Q: A phenylalanine sits among leucines and a valine in a greasy loop of the target, a DUF2147 domain-containing protein from Betaproteobacteria.

The target is: MTLLSLHHRSGRAFAAVLLFATAFTAQAQPSSAAADPRGRWITANGNLEVEVAPCGAALCGTVTKVLGNRSMAPGGGDMQAADKRPALGMTLLKDFAPVDATADPARPPTEWAGEIYNRENGKTYRCNMSVSTAGNAAGELLLHAYVGLPLFGKTQRWVRVASND

The starting minibinder is: MVIEVDLEENRVVFEFKGKRYPLPFKIVESDNPTEEAYEFYLELVRKLRKLGFSEKDAVRVAVAIMRELLENGIFSGAKRVELLD

Predicted complex (target, then binder):
């Protein structure tokens, strides 16, 4: 079925609009389709905003905001358990590579494996990462951190930050 | 495989190839229950290998035991478990 007169005209019009929108903002989230782990997320305890973005061929997560009141006082220091470094700029999610990568771009990865850093105890854990949209159309980032085997672990749920933040 | 968890006497008993193996344990408070469960799993594997199990069988039995212990909440609330003699 080849009926393309409408495609020629409408395609060019909104493509130009998209180019102008891209020129205005560098922080547009790459996906509103909730399955993409890239973007900004609020940690399970609400204290941190973390941006998940490419780091080479993998994905990494870096703290972009401190949201809790653990260290919001102007004259006070950070409240830290084991790691006393500032949280801002810290890499919490490291080297998450697709578990089921294929050469087929029509089959994007659905699960990543990498490492998550826990500031409270200063330890790093193996971690599986995926996105769920079952209860939230914007998506939840599921992070199953474990020691040795996945049986010895726990899952955190981080919530996606709205694009206008 | 039959695995019995006795929380009143703090022991696990399992049967393998017609033989019963009692594994008494104790529970201690811990800061880091996720790592304590993995550490106990490693202790189980090491113990089973010393009892003559192949690495494959030791891992299979240890995983089965850990699944039962986790389902019974042994490591909830920041607990460490130690095998007794």
């Amino acid at each position: 079925m080849t009926l393309l007169s409408l495609h020629h005209r409408s395609g060019r019009a909104f493509a130009a609009v998209l180019l102008f929108a891209t020129a205005f903002t560098a922080q547009a989230q790459p996906s509103s389709a909730a399955a993409d782990p890239r973007g900004r997320w609020i940690t399970a305890n609400g204290n941190l905003e973390v941006e998940v973005a490419p780091c080479g061929a993998a994905l990494c997560g870096t703290v972009t905001k401190v949201l809790g009141n653990r260290s919001m006082a102007p004259g006070g220091g950070d409240m830290q358990a084991a790691d006393k470094r500032p949280a801002l700029g810290m890499t919490l999610l490291k080297d998450f590579a697709p578990v089921d990568a294929t050469a087929d771009p029509a089959r994007p990865p659905t699960e990543w494996a990498g490492e998550i850093y826990n500031r409270e105890n200063g330890k790093t854990y193996r971690c599986n990462m995926s996105v769920s949209t079952a209860g939230n159309a914007a998506g939840e980032l599921l992070l199953h951190a474990y020691v040795g085997l996945p049986l010895f672990g726990k899952t955190q749920r981080w919530v996606r930050v709205a694009s206008n933040d | 495989m039959v695995i019995e968890v006795d929380l009143e006497e703090n022991r696990v008993v399992f049967e393998f190839k017609g033989k019963r193996y009692p594994l008494p344990f104790k529970i201690v408070e811990s800061d880091n229950p996720t790592e304590e469960a993995y550490e106990f799993y490693l202790e189980l594997v090491r113990k089973l290998r010393k009892l003559g199990f192949s690495e494959k069988d030791a891992v299979r039995v240890a995983v089965a035991i850990m699944r039962e212990l986790l389902e019974n909440g042994i490591f909830s609330g920041a607990k460490r478990v130690e095998l007794l003699d």

How do they meet?

A: That residue is target Phe152. The binder's first helix lays Tyr38 against it and target Val147 and Gly148, and Tyr41 against it and target Leu149. On the second helix, Met66 touches Phe152, while Arg67 and Leu70 meet target Leu151. Binder Glu35 forms a salt bridge with target Lys123, and binder Asn32 hydrogen-bonds to target Tyr125. All structures and outcomes here come from computation, not measurement.

Q: Does the binder improve with aspartate in place of Glu35, arginine in place of Tyr38 and tyrosine in place of Leu70?

A: No, a large regression is predicted, with no reliable bound arrangement. Arginine puts charge where a ring covered the greasy loop, and aspartate shortens the reach toward target Lys123, but any of the replacements could be responsible. The start remains the parent, the best design so far.

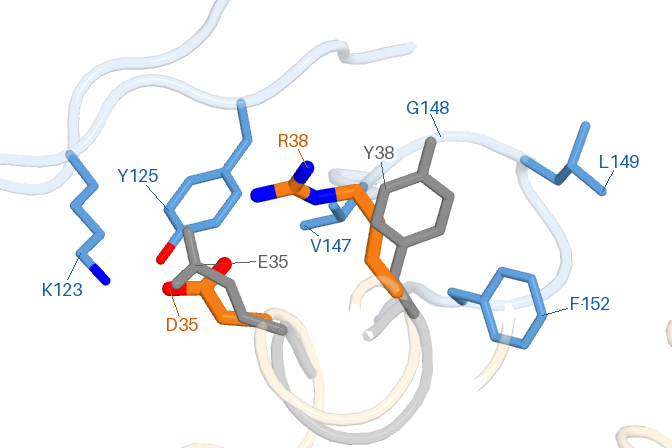
Arginine at 38 and aspartate at 35 are overlaid on the parent's pose near target Lys123 and Phe152, with old side chains gray, new ones orange and target residues blue. In every panel, a dashed line is a polar contact in that particular model; the text counts only contacts that most of the models share.

Q: How is the favourability of binding affected by leucine in place of Thr34 and glutamate in place of Leu84?

A: It is predicted to rise, and this candidate becomes the parent. On the first helix, Thr34 only grazed the target; leucine rests on target Gly153, and Glu35 gains contact with target Val147. Loop position 84 has no lasting contact either way, so added hydrophobic packing at 34 seems the likelier cause.

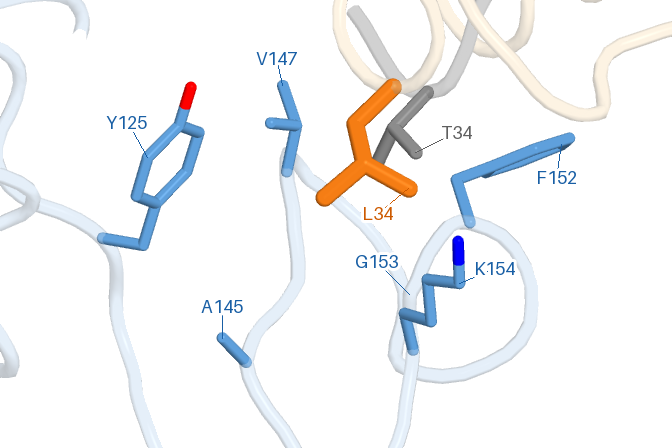
Leucine replaces Thr34 near target Val147 and Gly153.

Q: What do tyrosine in place of Leu34, aspartate in place of Glu35 and lysine in place of Arg67 do to affinity?

A: They lower the predicted affinity. Tyr34 reaches target Tyr125 and Lys154 as well as Gly153, and Lys67 settles on target Leu151. Asp35, however, trades glutamate's hydrogen bond to Tyr125 and contact with Val147 for a salt bridge to Lys123, perhaps a poor exchange.

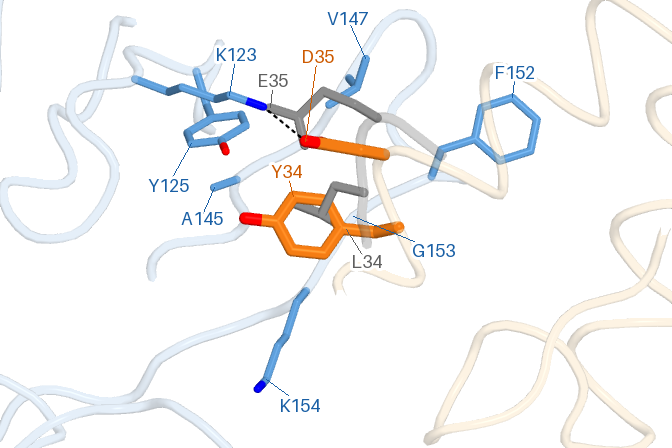
Tyrosine at 34 and aspartate at 35 appear with target Lys123, Tyr125 and Gly153.

Q: What's the likely effect of aspartate in place of Leu34, lysine in place of Leu70 and valine in place of Ala78?

A: A large loss is expected, and no convincing complex emerges. The leucines lay against target Gly153 and Leu151, where charged groups would plausibly be costly to bury. Ala78, in a loop, had no stable contact.

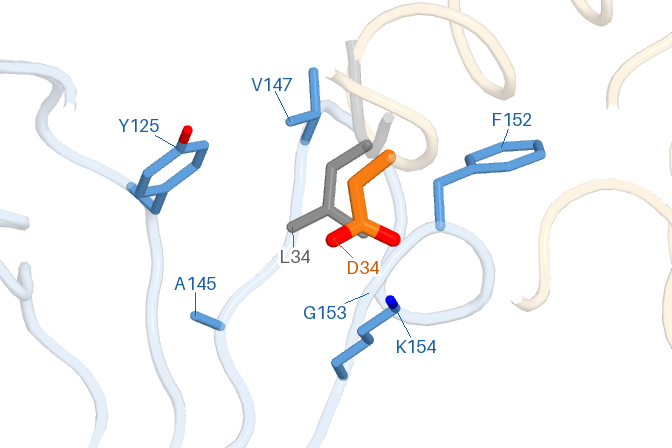
Aspartate replaces Leu34 near target Val147 and Gly153.

Q: Tighter or looser with asparagine in place of Tyr41, isoleucine in place of Val63 and valine in place of Ala78?

A: Much looser, by prediction, with the binder's placement uncertain. Small, polar asparagine probably cannot cover target Leu149 and Phe152 as Tyr41 did. Val63 only brushed target Leu151, though neither accompanying replacement can be cleared.

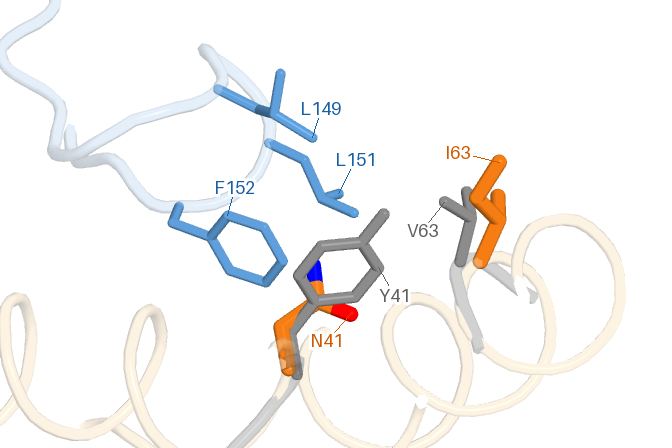
Asparagine at 41 and isoleucine at 63 are overlaid on the parent's pose beside target Leu149, Leu151 and Phe152.

Q: Is valine in place of Leu70, with glycine in place of Ala78, an improvement?

A: No, it is modelled as far worse, without a dependable pose. Valine may fall short of target Leu151, which leucine touched, and it suits a helix less well. Glycine may also loosen the binder's loop.

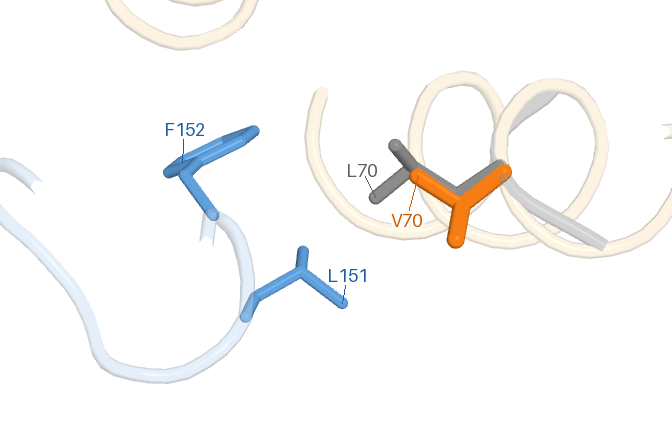
Valine replaces Leu70, overlaid on the parent's pose near target Leu151 and Phe152.

Q: How does favourability respond to valine in place of Leu34 and tryptophan in place of Glu35?

A: It is computed to fall. Val34 touches target Val147 and Gly153, and Trp35 lies against Tyr125 and Val147, but the hydrogen bond to Tyr125 disappears. The binder also shifts, possibly to accommodate the bulky ring.

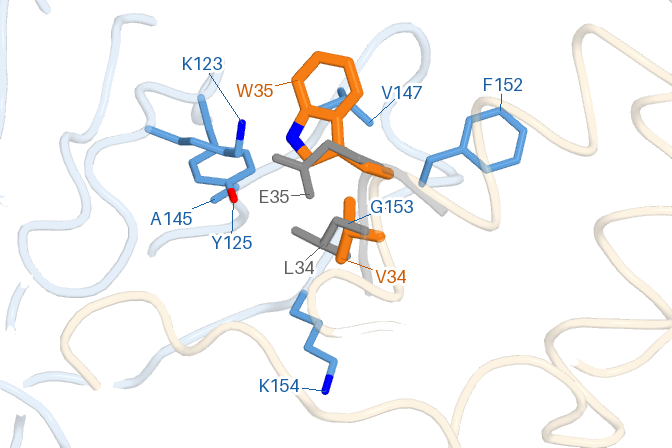
Valine at 34 and tryptophan at 35 appear with target Tyr125, Val147 and Gly153.

Q: What happens to affinity with glycine in place of Ala37, glutamine in place of Tyr38 and arginine in place of Val63?

A: Predicted affinity drops sharply, and no clear binding mode remains. Glutamine removes the ring that covered target Val147, Gly148 and Phe152. Glycine may also weaken the first helix, while arginine brings charge near target Leu151.

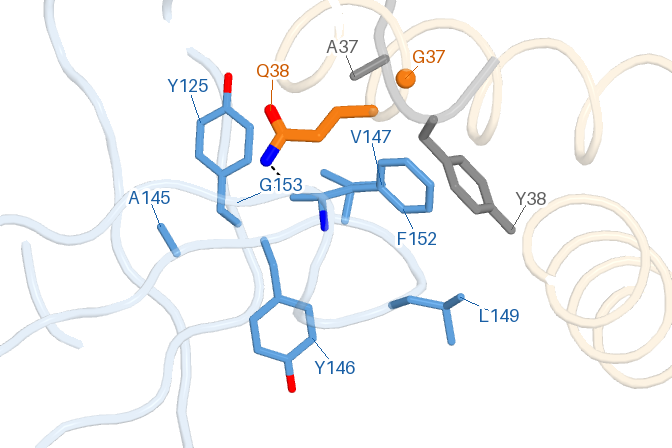
Glutamine at 38 and glycine at 37 appear with target Val147, Leu149 and Phe152.

Q: What should follow from tryptophan in place of Tyr38, aspartate in place of Arg67 and isoleucine in place of Leu70?

A: A heavy loss is expected, with no trustworthy pose. Tryptophan stays aromatic but may be too large for tyrosine's place on the target loop. Both other replacements alter the surface facing target Leu151, so the cause stays open.

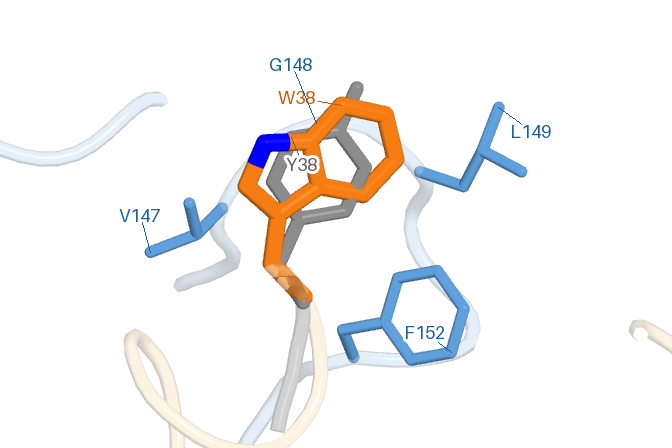
Tryptophan replaces Tyr38 near target Val147, Gly148 and Phe152.

Q: Is binding tighter or looser with arginine in place of Leu34, phenylalanine in place of Tyr41 and methionine in place of Leu70?

A: Far looser in the prediction, which cannot place the binder securely. Charge at the leucine's spot on target Gly153 is the most drastic change, but losing Tyr41's hydroxyl or reshaping the contact with target Leu151 could matter too.

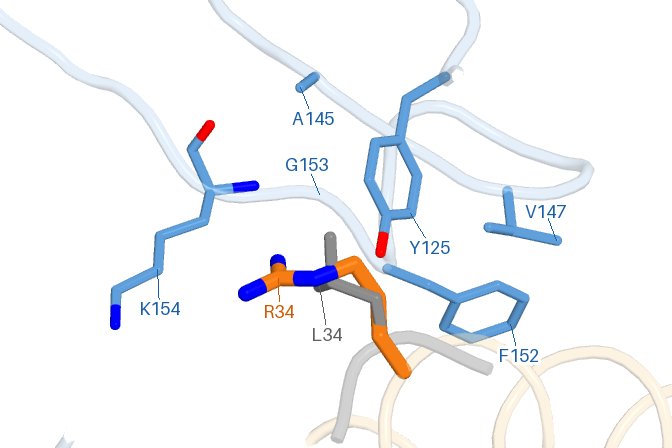
Arginine replaces Leu34 near target Gly153 and Lys154.

Q: Do aspartate in place of Glu35, tyrosine in place of Met66 and glutamate in place of Arg80 improve binding?

A: No, a regression is predicted. Asp35 again pairs with target Lys123 at the expense of Tyr125 and Val147. Tyr66 touches target Leu151 as well as Phe152, while strand position 80 stays unengaged. Binder Asn32, Leu34 and Val63 gain contacts, but Tyr41 leaves target Leu149 and Leu70 leaves Leu151, perhaps crowded by the new ring.

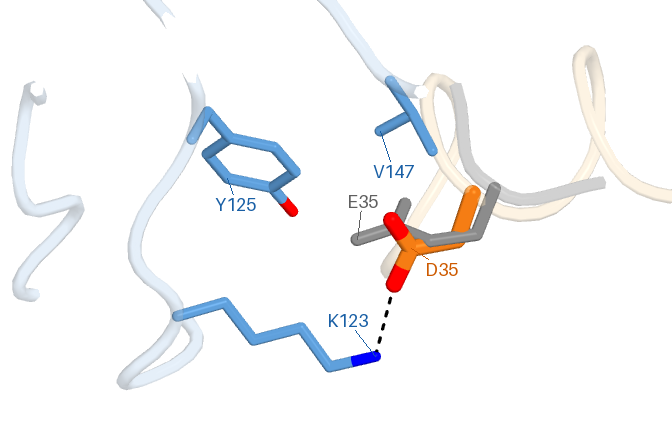
Aspartate replaces Glu35 near target Lys123, Tyr125 and Val147.

Q: How is favourability affected by leucine in place of both Tyr38 and Tyr41, and tryptophan in place of Gly77?

A: It is computed to fall steeply, leaving the pose unresolved. Leucines are hydrophobic but may not match the broad rings against target Phe152 and its neighbours. Gly77 had no steady contact, though tryptophan could strain its loop.

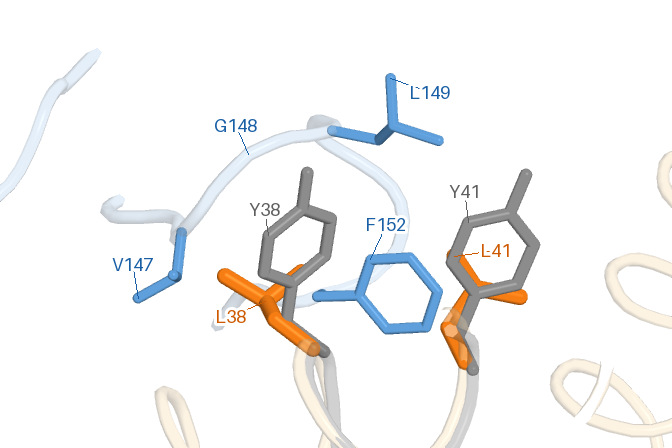
Leucines at 38 and 41 are overlaid on the parent's pose beside target Val147, Leu149 and Phe152.

Q: What do valine in place of Ile3, threonine in place of Pro33 and alanine in place of Met66 do to affinity?

A: They raise the predicted affinity, making this candidate the parent. Ala66 still touches target Phe152, and Leu34 gains target Lys154. Positions 3 and 33 make no lasting contact. A smaller residue at 66 or a freer backbone at 33 might let the helices settle better, but neither is tested alone.

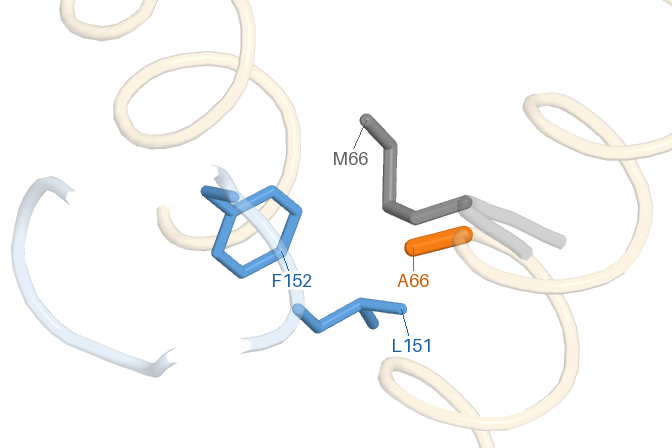
Alanine replaces Met66 near target Leu151 and Phe152.

Q: What's the likely effect of tyrosine in place of Glu35 and methionine in place of both Ala37 and Arg67?

A: A large predicted loss, with no credible docked structure. In this parent, Glu35 both pairs with target Lys123 and hydrogen-bonds to Tyr125, and tyrosine lacks its charge. Ala37 sits against target Phe152, where methionine may not fit.

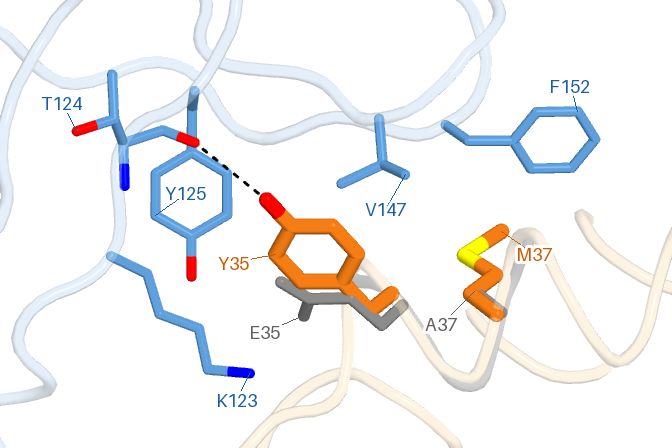
Tyrosine at 35 and methionine at 37 appear with target Lys123, Tyr125 and Phe152.

Q: Tighter or looser after glycine in place of Ser30, isoleucine in place of Leu34 and leucine in place of Phe75?

A: Tighter, as modelled, and all three carry forward. Leu34 by now touched target Tyr125, Val147, Gly153 and Lys154; isoleucine adds Tyr146 and Phe152, suggesting that its branching fits better. In the binder's loops, Leu75 newly reaches Phe152 and Asp31 meets target Pro74, though Gly30 has no steady contact. Glu35 also packs against Tyr125, while Leu70 loses target Leu151.

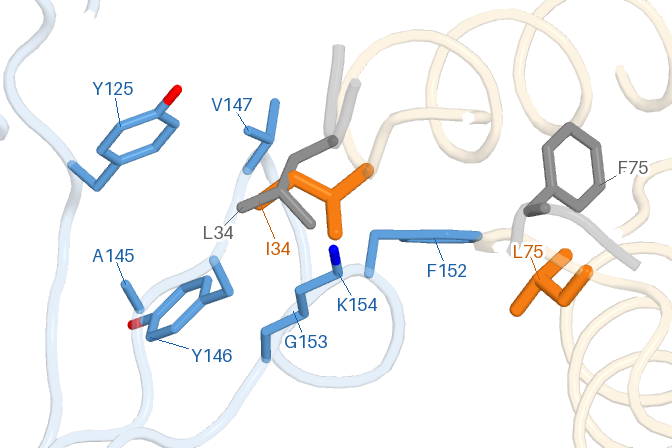
Isoleucine at 34 and leucine at 75 appear with target Tyr125, Tyr146 and Phe152.

Q: Is there an improvement with arginine in place of Lys17, glutamine in place of Leu51 and lysine in place of Val59?

A: No, predicted binding is about the same, so the parent stays. None of these positions engages the target before or after. Elsewhere, Ala37 gains target Phe152 as Leu75 loses it, and Arg67 and Leu70 pick up target Leu151.

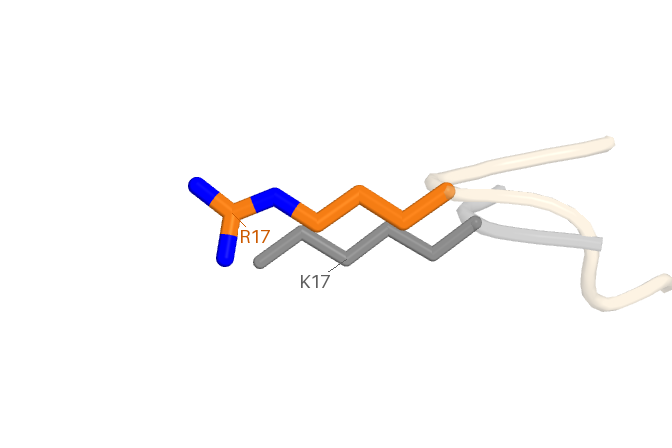
Arginine replaces Lys17, with no target residue near enough to draw.

Q: Which design is best overall?

A: The one carrying Val3, Gly30, Thr33, Ile34, Ala66, Leu75 and Glu84. It is predicted to bind far better than the start, with a confidently modelled interface.

Its sequence is: MVVEVDLEENRVVFEFKGKRYPLPFKIVEGDNTIEEAYEFYLELVRKLRKLGFSEKDAVRVAVAIARELLENGILSGAKRVELED

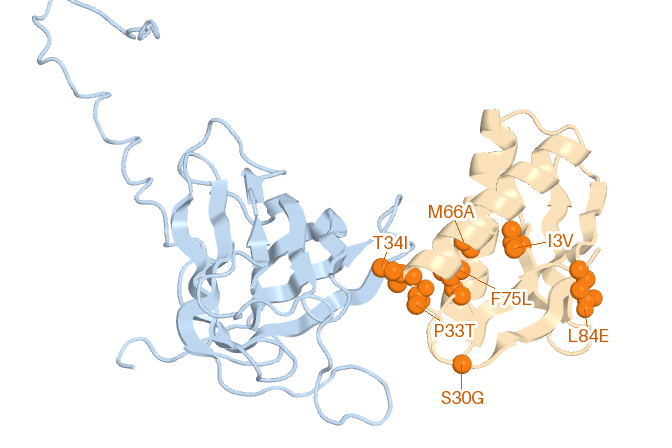
The whole final complex shows the target in pale blue and the binder in pale orange, with side chains that differ from the start as orange spheres.

Q: So what does this target want from a binder?

A: The predictions favour hydrophobic cover around target Phe152: tyrosines at binder positions 38 and 41, supported by a small alanine at 66 and leucine at 75. At 34 they favour an aliphatic side chain, with isoleucine in the best design spanning the target's strands and loop. At 35 they favour glutamate, long enough to engage both target Lys123 and Tyr125.

They disfavour candidates with charge at 34, aspartate or an aromatic ring at 35, or any tested replacement of Tyr38, Tyr41 or Leu70, although Leu70's own contact comes and goes. Because every candidate combines replacements, these preferences remain inferences.